# Fitting a nanobody to RecO

How does a binder grip a surface that is part grease and part charge? The site considered here, on the DNA repair protein RecO from Lactococcus lactis subsp. cremoris, sets hydrophobic helical residues beside a lysine-rich loop. A partner has to cover the nonpolar side chains without leaving polar groups stranded. Every structure and binding outcome below is a computer prediction, and none is an experimental measurement.

The RecO target: MRDAETQGLVLYSRNYKEKDKLVKIFTESFGKRMFFVKNFGKSSYASSLQAFTDGKLTATINDGGFSFIEDVSEVVVYKNISADIFINAHASYIISLADAAISDNQYDPALYGFLKRSLELLDQGFDMEVVTNIFELQVLHRFGVSLNFSECAFCHKTVGPFDFSYKFSGCLCPRHFDEDLRRSHLDPNVIYLINLFQEISLDELKKISIKAEMKAKIRQFIDGLYDEYVGIHLKSKKFLDGMSGWADIMK

The starting nanobody: EVQLVESGGGLVQPGGSLRLSCAASGFTSNNYLMAWFRQAPGKEREFVAESLPFLETKYGASVVGRFTMSRDDSKNTVYLQMNSLRAEDTAVYYCAANKHVLRASDFDYWGQGTLVTVSS

Folding the sequences together gives this model.
Amino acid sequence: MRDAETQGLVLYSRNYKEKDKLVKIFTESFGKRMFFVKNFGKSSYASSLQAFTDGKLTATINDGGFSFIEDVSEVVVYKNISADIFINAHASYIISLADAAISDNQYDPALYGFLKRSLELLDQGFDMEVVTNIFELQVLHRFGVSLNFSECAFCHKTVGPFDFSYKFSGCLCPRHFDEDLRRSHLDPNVIYLINLFQEISLDELKKISIKAEMKAKIRQFIDGLYDEYVGIHLKSKKFLDGMSGWADIMK
Amino acid sequence: EVQLVESGGGLVQPGGSLRLSCAASGFTSNNYLMAWFRQAPGKEREFVAESLPFLETKYGASVVGRFTMSRDDSKNTVYLQMNSLRAEDTAVYYCAANKHVLRASDFDYWGQGTLVTVSS
């Protein structure tokens, strides 16, 4: 049991007994921790524990059982994430994915920083599909998935075009397409963009507008990677997928 | 090595049209972000347009609606169609390319420029 100050980002909360809440917070210094908040509606810091809120916690950190909050200061609230149902859905998915990517108590300040930066970009009006796709690709290694999109799996040629092969868990150049007759037949620009998304720093990312047909191809490919190599089924992803279908229909 | 060569500059009357070309060589693919910039004497270089096949074409505020950028990947050439030209469009026009299309950074490659003069 330790008294500490740490940055923390609220992942979710749930009711606990009649008046209390459990709040899962991804802390920079101590990983994910479950905080018990007695009589939540009357807590002086309840408004600082809303979804997507980032702030400085003064807290008692327990390695076993619940942790406790003494104070929350320097609160950041993401206004556009809260106000736009599509941005909110993407942010909820990214948060759920970060939560799934690490164990409780796992120290991962790099993931904390990456999650926070991703939410900042969503809130600043960056392309929400692009930010989401970058997050999905760069978090893969936390699921034990390491895929190389920059070269042919056979000859290591780094100049495209490339296609993807689930058989070899890698890319094929045209000289080696015959090694997998069931290769994906992707638009080569999908692999090109996936490679850039996997390596880009969010601090270097500029605002861009990818055409809708290309976004759809990328979405389908990343879904395929997650189905094959990760195998998780997040409610936030199902909700996001349903919203995308609604947007296409309601055009 | 990547090289960019602009052409099509010249003298044109206000309200006229002109088409600039940029011939590119040394690319191993058509995935370079291509752009046009311009610089009038004594002024800072100004963004004009940028294009990539899977991105929406982006235009500078001063030229949107009047200029159209296009690409012919079979010839490794980009074009800038300039319509409704004004005196303030007088500048040296530069073609530029950036190998990393997502990164907010300076362009890696520049042409020598072509002069456009708009006057009566």
């Amino acid at each position: 049991m330790r008294d500490a100050e740490t940055q923390g980002l609220v992942l979710y909360s749930r009711n606990y007994k009649e008046k209390d809440k459990l709040v899962k917070i991804f802390t920079e210094s101590f990983g994910k921790r479950m905080f018990f908040v007695k009589n939540f509606g009357k807590s002086s810091y309840a408004s600082s524990l809303q979804a997507f809120t980032d702030g400085k916690l003064t807290a008692t950190i327990n390695d076993g059982g619940f942790s406790f909050i003494e104070d929350v200061s320097e609160v950041v609230v993401y206004k556009n994430i809260s106000a736009d149902i599509f941005i909110n859905a993407h942010a909820s998915y990214i948060i759920s994915l970060a939560d799934a990517a690490i164990s409780d108590n796992q120290y991962d300040p790099a993931l904390y920083g990456f999650l926070k930066r991703s939410l900042e970009l969503l809130d600043q009006g960056f392309d929400m599909e692009v930010v989401t796709n970058i997050f999905e690709l760069q978090v893969l290694h936390r699921f034990g998935v390491s895929l190389n999109f920059s070269e042919c799996a056979f000859c290591h040629k780094t100049v495209g075009p490339f296609d993807f092969s689930y058989k070899f868990s890698g890319c094929l150049c045209p000289r080696h397409f015959d090694e997998d007759l069931r290769r994906s037949h992707l638009d080569p620009n999908v692999i090109y963009l996936i490679n850039l998304f996997q390596e880009i720093s969010l601090d270097e990312l500029k605002k861009i507008s990818i055409k809708a047909e290309m976004k759809a191809k990328i979405r389908q490919f990343i879904d395929g990677l997650y189905d094959e190599y990760v195998g998780i089924h997040l409610k936030s992803k199902k909700f996001l997928d349903g919203m995308s279908g609604w947007a296409d229909i309601m055009k | 090595e990547v090289q960019l060569v602009e052409s099509g500059g010249g003298l044109v009357q206000p309200g006229g049209s002109l088409r600039l070309s940029c011939a590119a060589s040394g690319f191993t693919s058509n995935n370079y972000l291509m752009a046009w910039f311009r610089q009038a004497p004594g002024k800072e270089r100004e963004f004009v347009a940028e294009s990539l096949p899977f991105l929406e074409t982006k235009y500078g505020a001063s030229v949107v609606g009047r200029f159209t950028m296009s690409r012919d990947d079979s010839k490794n050439t980009v074009y800038l169609q300039m319509n409704s030209l004004r005196a303030e469009d007088t500048a040296v026009y530069y073609c530029a390319a950036n190998k990393h299309v997502l990164r907010a950074s300076d362009f890696d490659y520049w042409g020598q420029g072509t002069l456009v003069t708009v006057s009566s």

Residues are numbered sequentially along each chain, not by an antibody scheme. Every swap is in the nanobody, and each mutant is built from and compared with the incumbent, the best design so far.

## 1. N31R

Problem: What happens when N31R puts a long, positive side chain in CDR1?

Solution: Predicted affinity rises, and this mutant becomes the incumbent. Like the asparagine, R31 rests against RecO's Y192 and hydrogen-bonds to it through the backbone, but it also reaches the target's N189 for a new hydrogen bond. Elsewhere, the nanobody's L55 meets RecO's I208. Either addition may contribute.

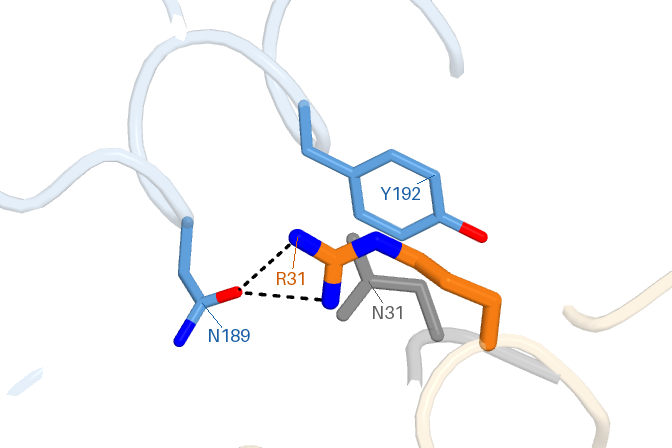
N31R beside RecO's N189 and Y192, with the old side chain gray, the new one orange and target residues blue. Throughout, dashed lines are the polar contacts of just the one model drawn; the discussion ignores those that don't recur across predictions.

## 2. L102N

Problem: How does CDR3 respond to L102N, a polar swap of similar size?

Solution: The mutant is predicted to bind far worse and is dropped. L102 nestles among RecO's L196, F197 and I200 and shares a backbone hydrogen bond with its K206. With asparagine, the nanobody cannot be placed reliably. Burying an amide among hydrocarbons is probably too costly.

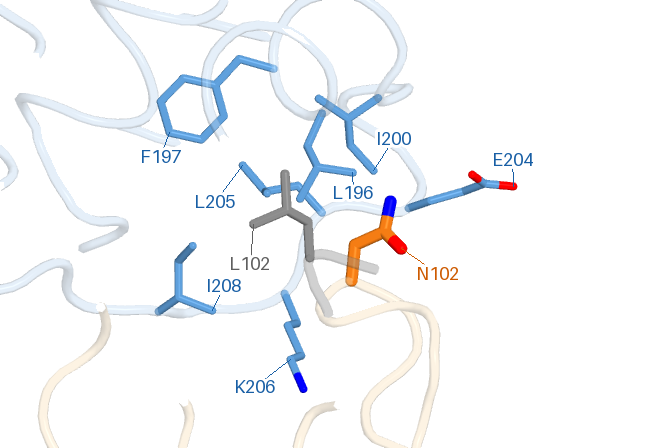
L102N, laid onto the earlier design's pose, with RecO's L196, F197, I200 and K206.

## 3. E56I

Problem: What does E56I do by replacing a CDR2 charge with a branched hydrocarbon?

Solution: Predicted affinity holds roughly steady, so E56 stays. Isoleucine keeps the glutamate's backbone hydrogen bond and packing with RecO's S209, while losing its contact with K211. The negative charge appears dispensable.

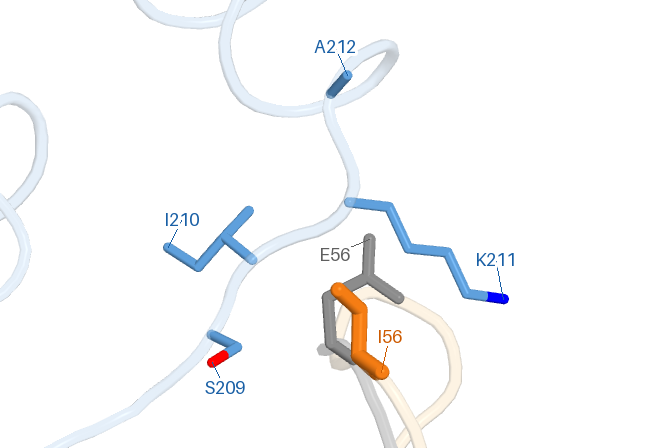
E56I alongside RecO's S209 and K211.

## 4. F54S

Problem: What follows when F54S trades a CDR2 ring for a small hydroxyl?

Solution: The modelled interface fares about the same, and the incumbent stands. F54 lies against RecO's N189, Y192, L193 and M214. Serine retains only M214 of these, but preserves the backbone hydrogen bond to the target's K211. The main chain may matter more here than the ring.

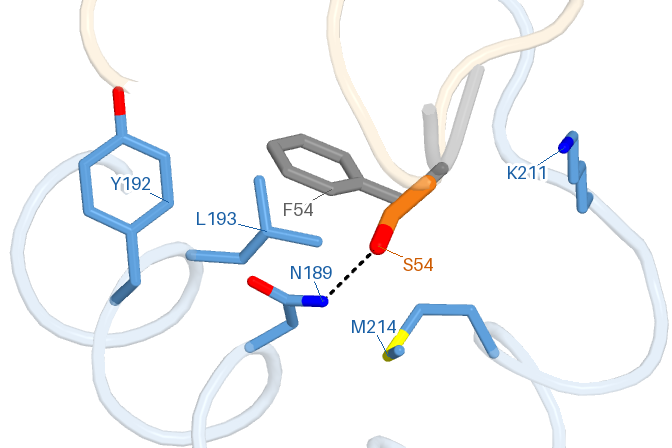
F54S with RecO's N189, Y192, L193, K211 and M214.

## 5. L102V

Problem: How does the shorter hydrocarbon of L102V fare in CDR3?

Solution: Predicted binding barely changes, and leucine is retained. Valine gives up RecO's F197, picks up I208 and keeps L196, I200 and the backbone bond to K206. The nanobody's A104 also gains contact with K206. Together with the asparagine result, this suggests that the patch cares more about nonpolar character than exact shape.

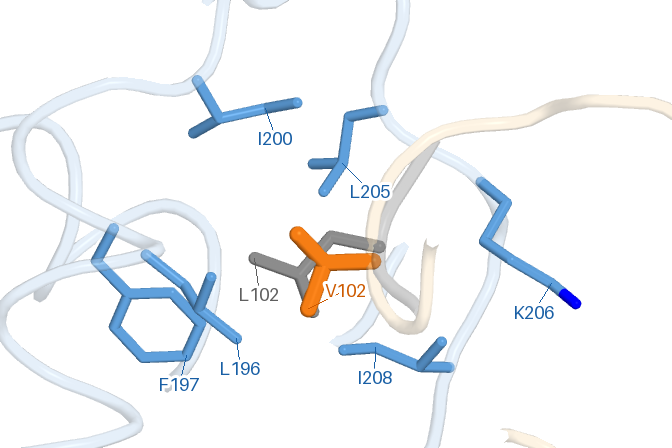
L102V among RecO's L196, F197, I200 and I208.

## 6. A104S

Problem: What comes of adding a hydroxyl to CDR3 with A104S?

Solution: The mutant is predicted to bind about as well and is not adopted. Alanine and serine both hydrogen-bond to RecO's E204 backbone to backbone, and the hydroxyl finds no partner on the target.

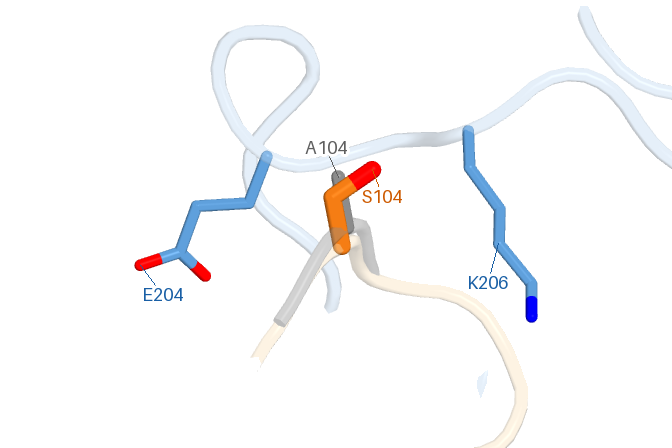
A104S near RecO's E204 and K206.

## 7. R103Y

Problem: What is the effect of R103Y, which exchanges a CDR3 charge for an aromatic ring?

Solution: The swap is predicted to weaken binding, so R103 stays. Arginine lies along RecO's E204 and forms a salt bridge with it. Tyrosine still touches E204 and adds I200, but that packing apparently cannot replace the charge pairing.

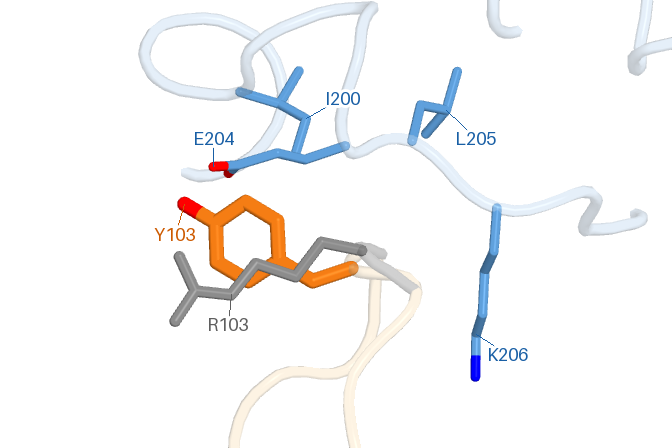
R103Y beside RecO's I200 and E204.

## 8. A104R

Problem: What if A104R places a second arginine next door in CDR3?

Solution: Predicted affinity is essentially level, and the incumbent remains. R104 keeps alanine's backbone bond to RecO's E204, adds hydrogen bonds to the main chain of D203 and L205, and leans on K206. The cost of immobilizing and dehydrating a flexible side chain may cancel these gains.

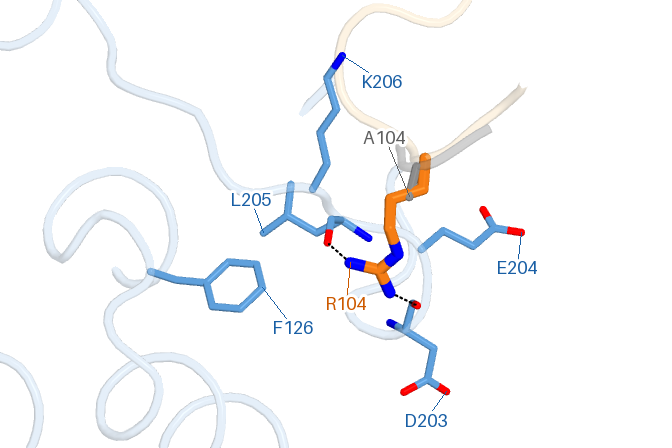
A104R with RecO's D203, E204, L205 and K206.

## 9. A104G

Problem: What happens when A104G removes this CDR3 side chain altogether?

Solution: Again predicted binding hardly moves, and alanine stays. Glycine makes the same backbone bond to RecO's E204. Every residue tried here preserves that bond, which suggests that the position works through its main chain.

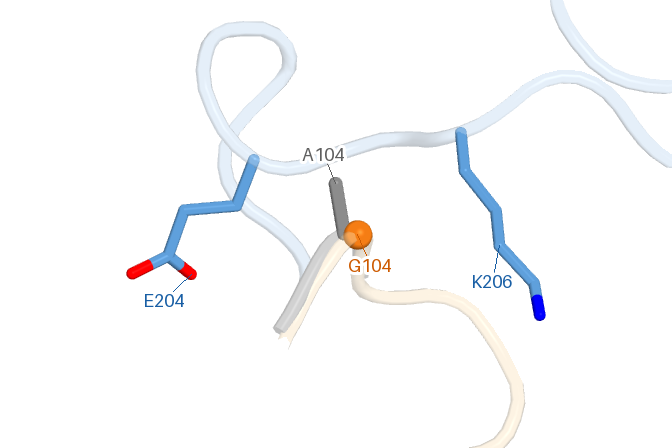
A104G near RecO's E204 and K206.

## 10. L33Y

Problem: How does CDR1 take the larger ring of L33Y?

Solution: The modelled interface deteriorates sharply, and the mutant is discarded. L33 only grazes RecO's K206, yet with tyrosine no dependable binding arrangement emerges. So light a contact does not explain the result, though the ring might crowd the neighboring binding loops.

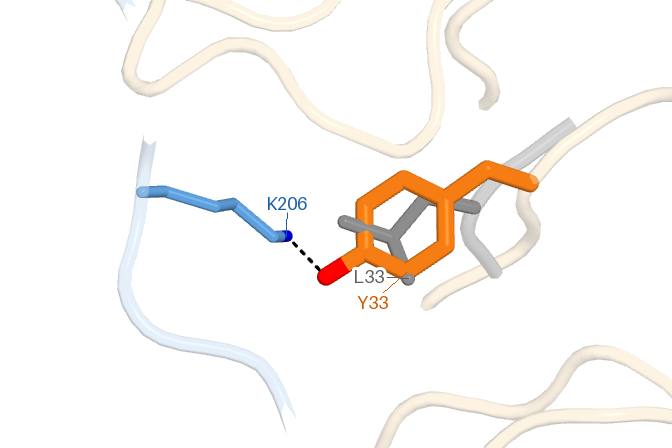
L33Y with RecO's K206.

## 11. F54A

Problem: What does F54A do by trimming the CDR2 ring to a methyl group?

Solution: Predicted affinity is little changed, and F54 is kept. Alanine loses RecO's N189 and Y192 but still touches L193 and M214, and the backbone bond to K211 survives. As with serine, the ring looks optional.

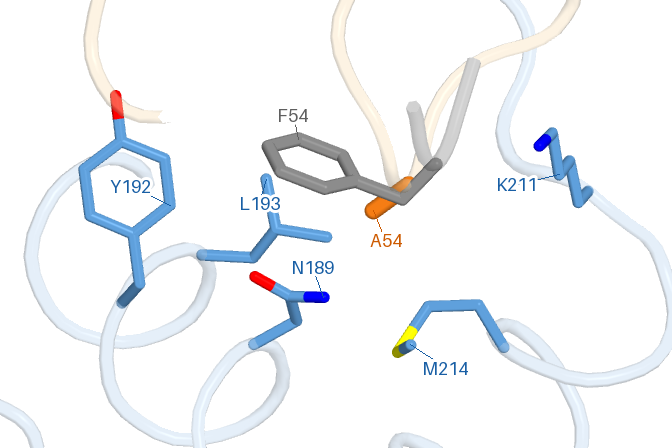
F54A with RecO's N189, Y192, L193, K211 and M214.

## 12. P53S

Problem: What follows when P53S replaces a rigid proline in CDR2?

Solution: This swap is predicted to boost binding and joins N31R in the new incumbent. Serine keeps proline's backbone hydrogen bond to RecO's K211. Meanwhile, the nanobody's E50 loses its salt bridge to the target's K206, and L55 parts from I208. The contacts do not account for the gain, but a small, less constrained residue may let the loop settle more comfortably.

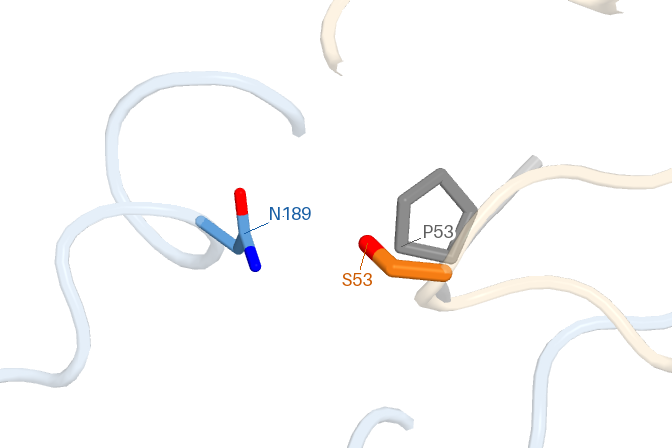
P53S with RecO's N189.

## 13. E56G

Problem: How does CDR2 respond when E56G strips away a side chain?

Solution: Predicted affinity falls steeply, so E56 remains. The glutamate's backbone bond and packing with RecO's S209 disappear, leaving only a faint brush with K211. Since isoleucine was tolerated in the earlier incumbent, the likely cause is glycine's flexibility or missing bulk, rather than the lost charge.

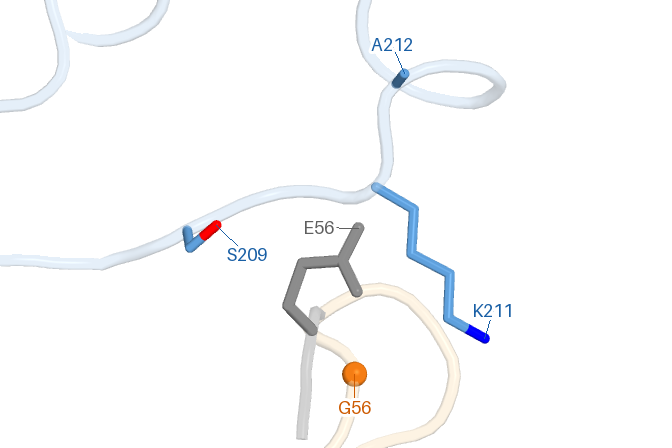
E56G alongside RecO's S209 and K211.

## 14. L33I

Problem: What comes of L33I, which shifts a branch point in a CDR1 side chain?

Solution: The mutant is predicted to bind better and takes over as incumbent. Isoleucine, like leucine, only skims RecO's K206, so target contacts offer no explanation. Given the tyrosine result, this position may reward a compact shape that supports the nanobody's own loops.

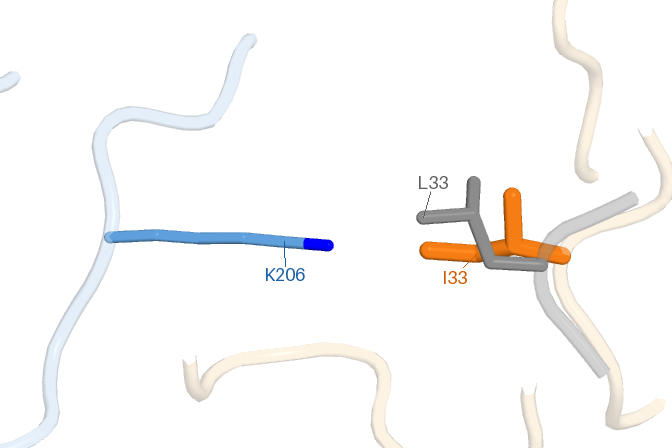
L33I with RecO's K206.

## 15. S53R

Problem: What does S53R do by bringing length and positive charge to CDR2?

Solution: It is predicted to diminish binding greatly, and serine is kept. The backbone bond to RecO's K211 persists, as it does with proline and serine, so it cannot explain the difference. Arginine may be too bulky here, or unwelcome near the target's lysine.

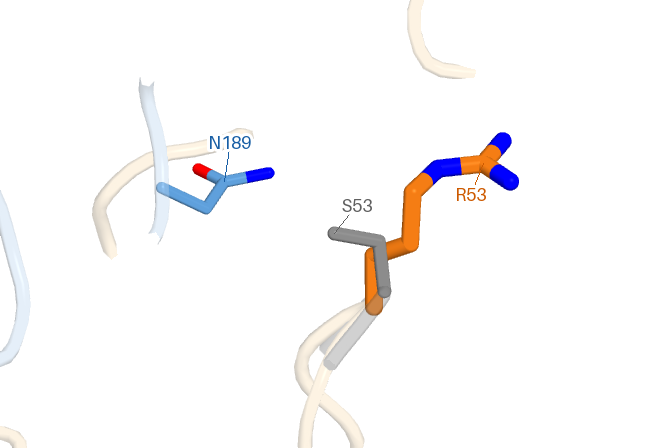
S53R with RecO's N189.

## The resulting design

The best design carries N31R, L33I and P53S. It is predicted to bind far better than the start, with a confidently modelled interface.

Its sequence: EVQLVESGGGLVQPGGSLRLSCAASGFTSNRYIMAWFRQAPGKEREFVAESLSFLETKYGASVVGRFTMSRDDSKNTVYLQMNSLRAEDTAVYYCAANKHVLRASDFDYWGQGTLVTVSS

Some contacts shift along the way. In this last model, R31 and R103 still lie against RecO's Y192 and E204, respectively, but without their earlier hydrogen bonds or salt bridge. The nanobody's K58 now hydrogen-bonds to the backbone of the target's K207.

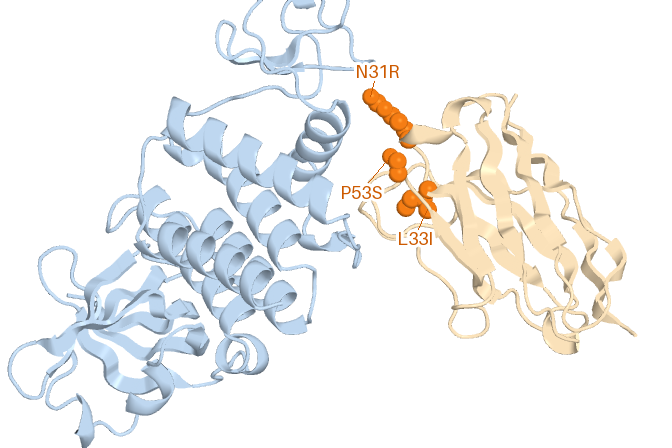
The final complex, with RecO pale blue, the nanobody pale orange and the side chains that differ from the start as orange spheres.

## What RecO wants from a binder

The predictions favor a hydrophobic anchor flanked by backbone hydrogen bonds. Nanobody position 102 supplies the anchor against RecO's L196, F197 and I200, where leucine or valine suits and polar asparagine does not. Binder positions 53, 54, 56, 102 and 104 use their main chains to hold the target's stretch from E204 to K211. Of these, 54 and 104 accept varied side chains, while 56 takes glutamate or isoleucine.

The models also prefer arginine at binder position 31, near RecO's Y192, and at 103, beside its E204. Compact residues do best at 33 and 53, namely isoleucine and serine. Along with asparagine at 102, the choices to avoid are tyrosine at 33 or 103, arginine at 53 and glycine at 56.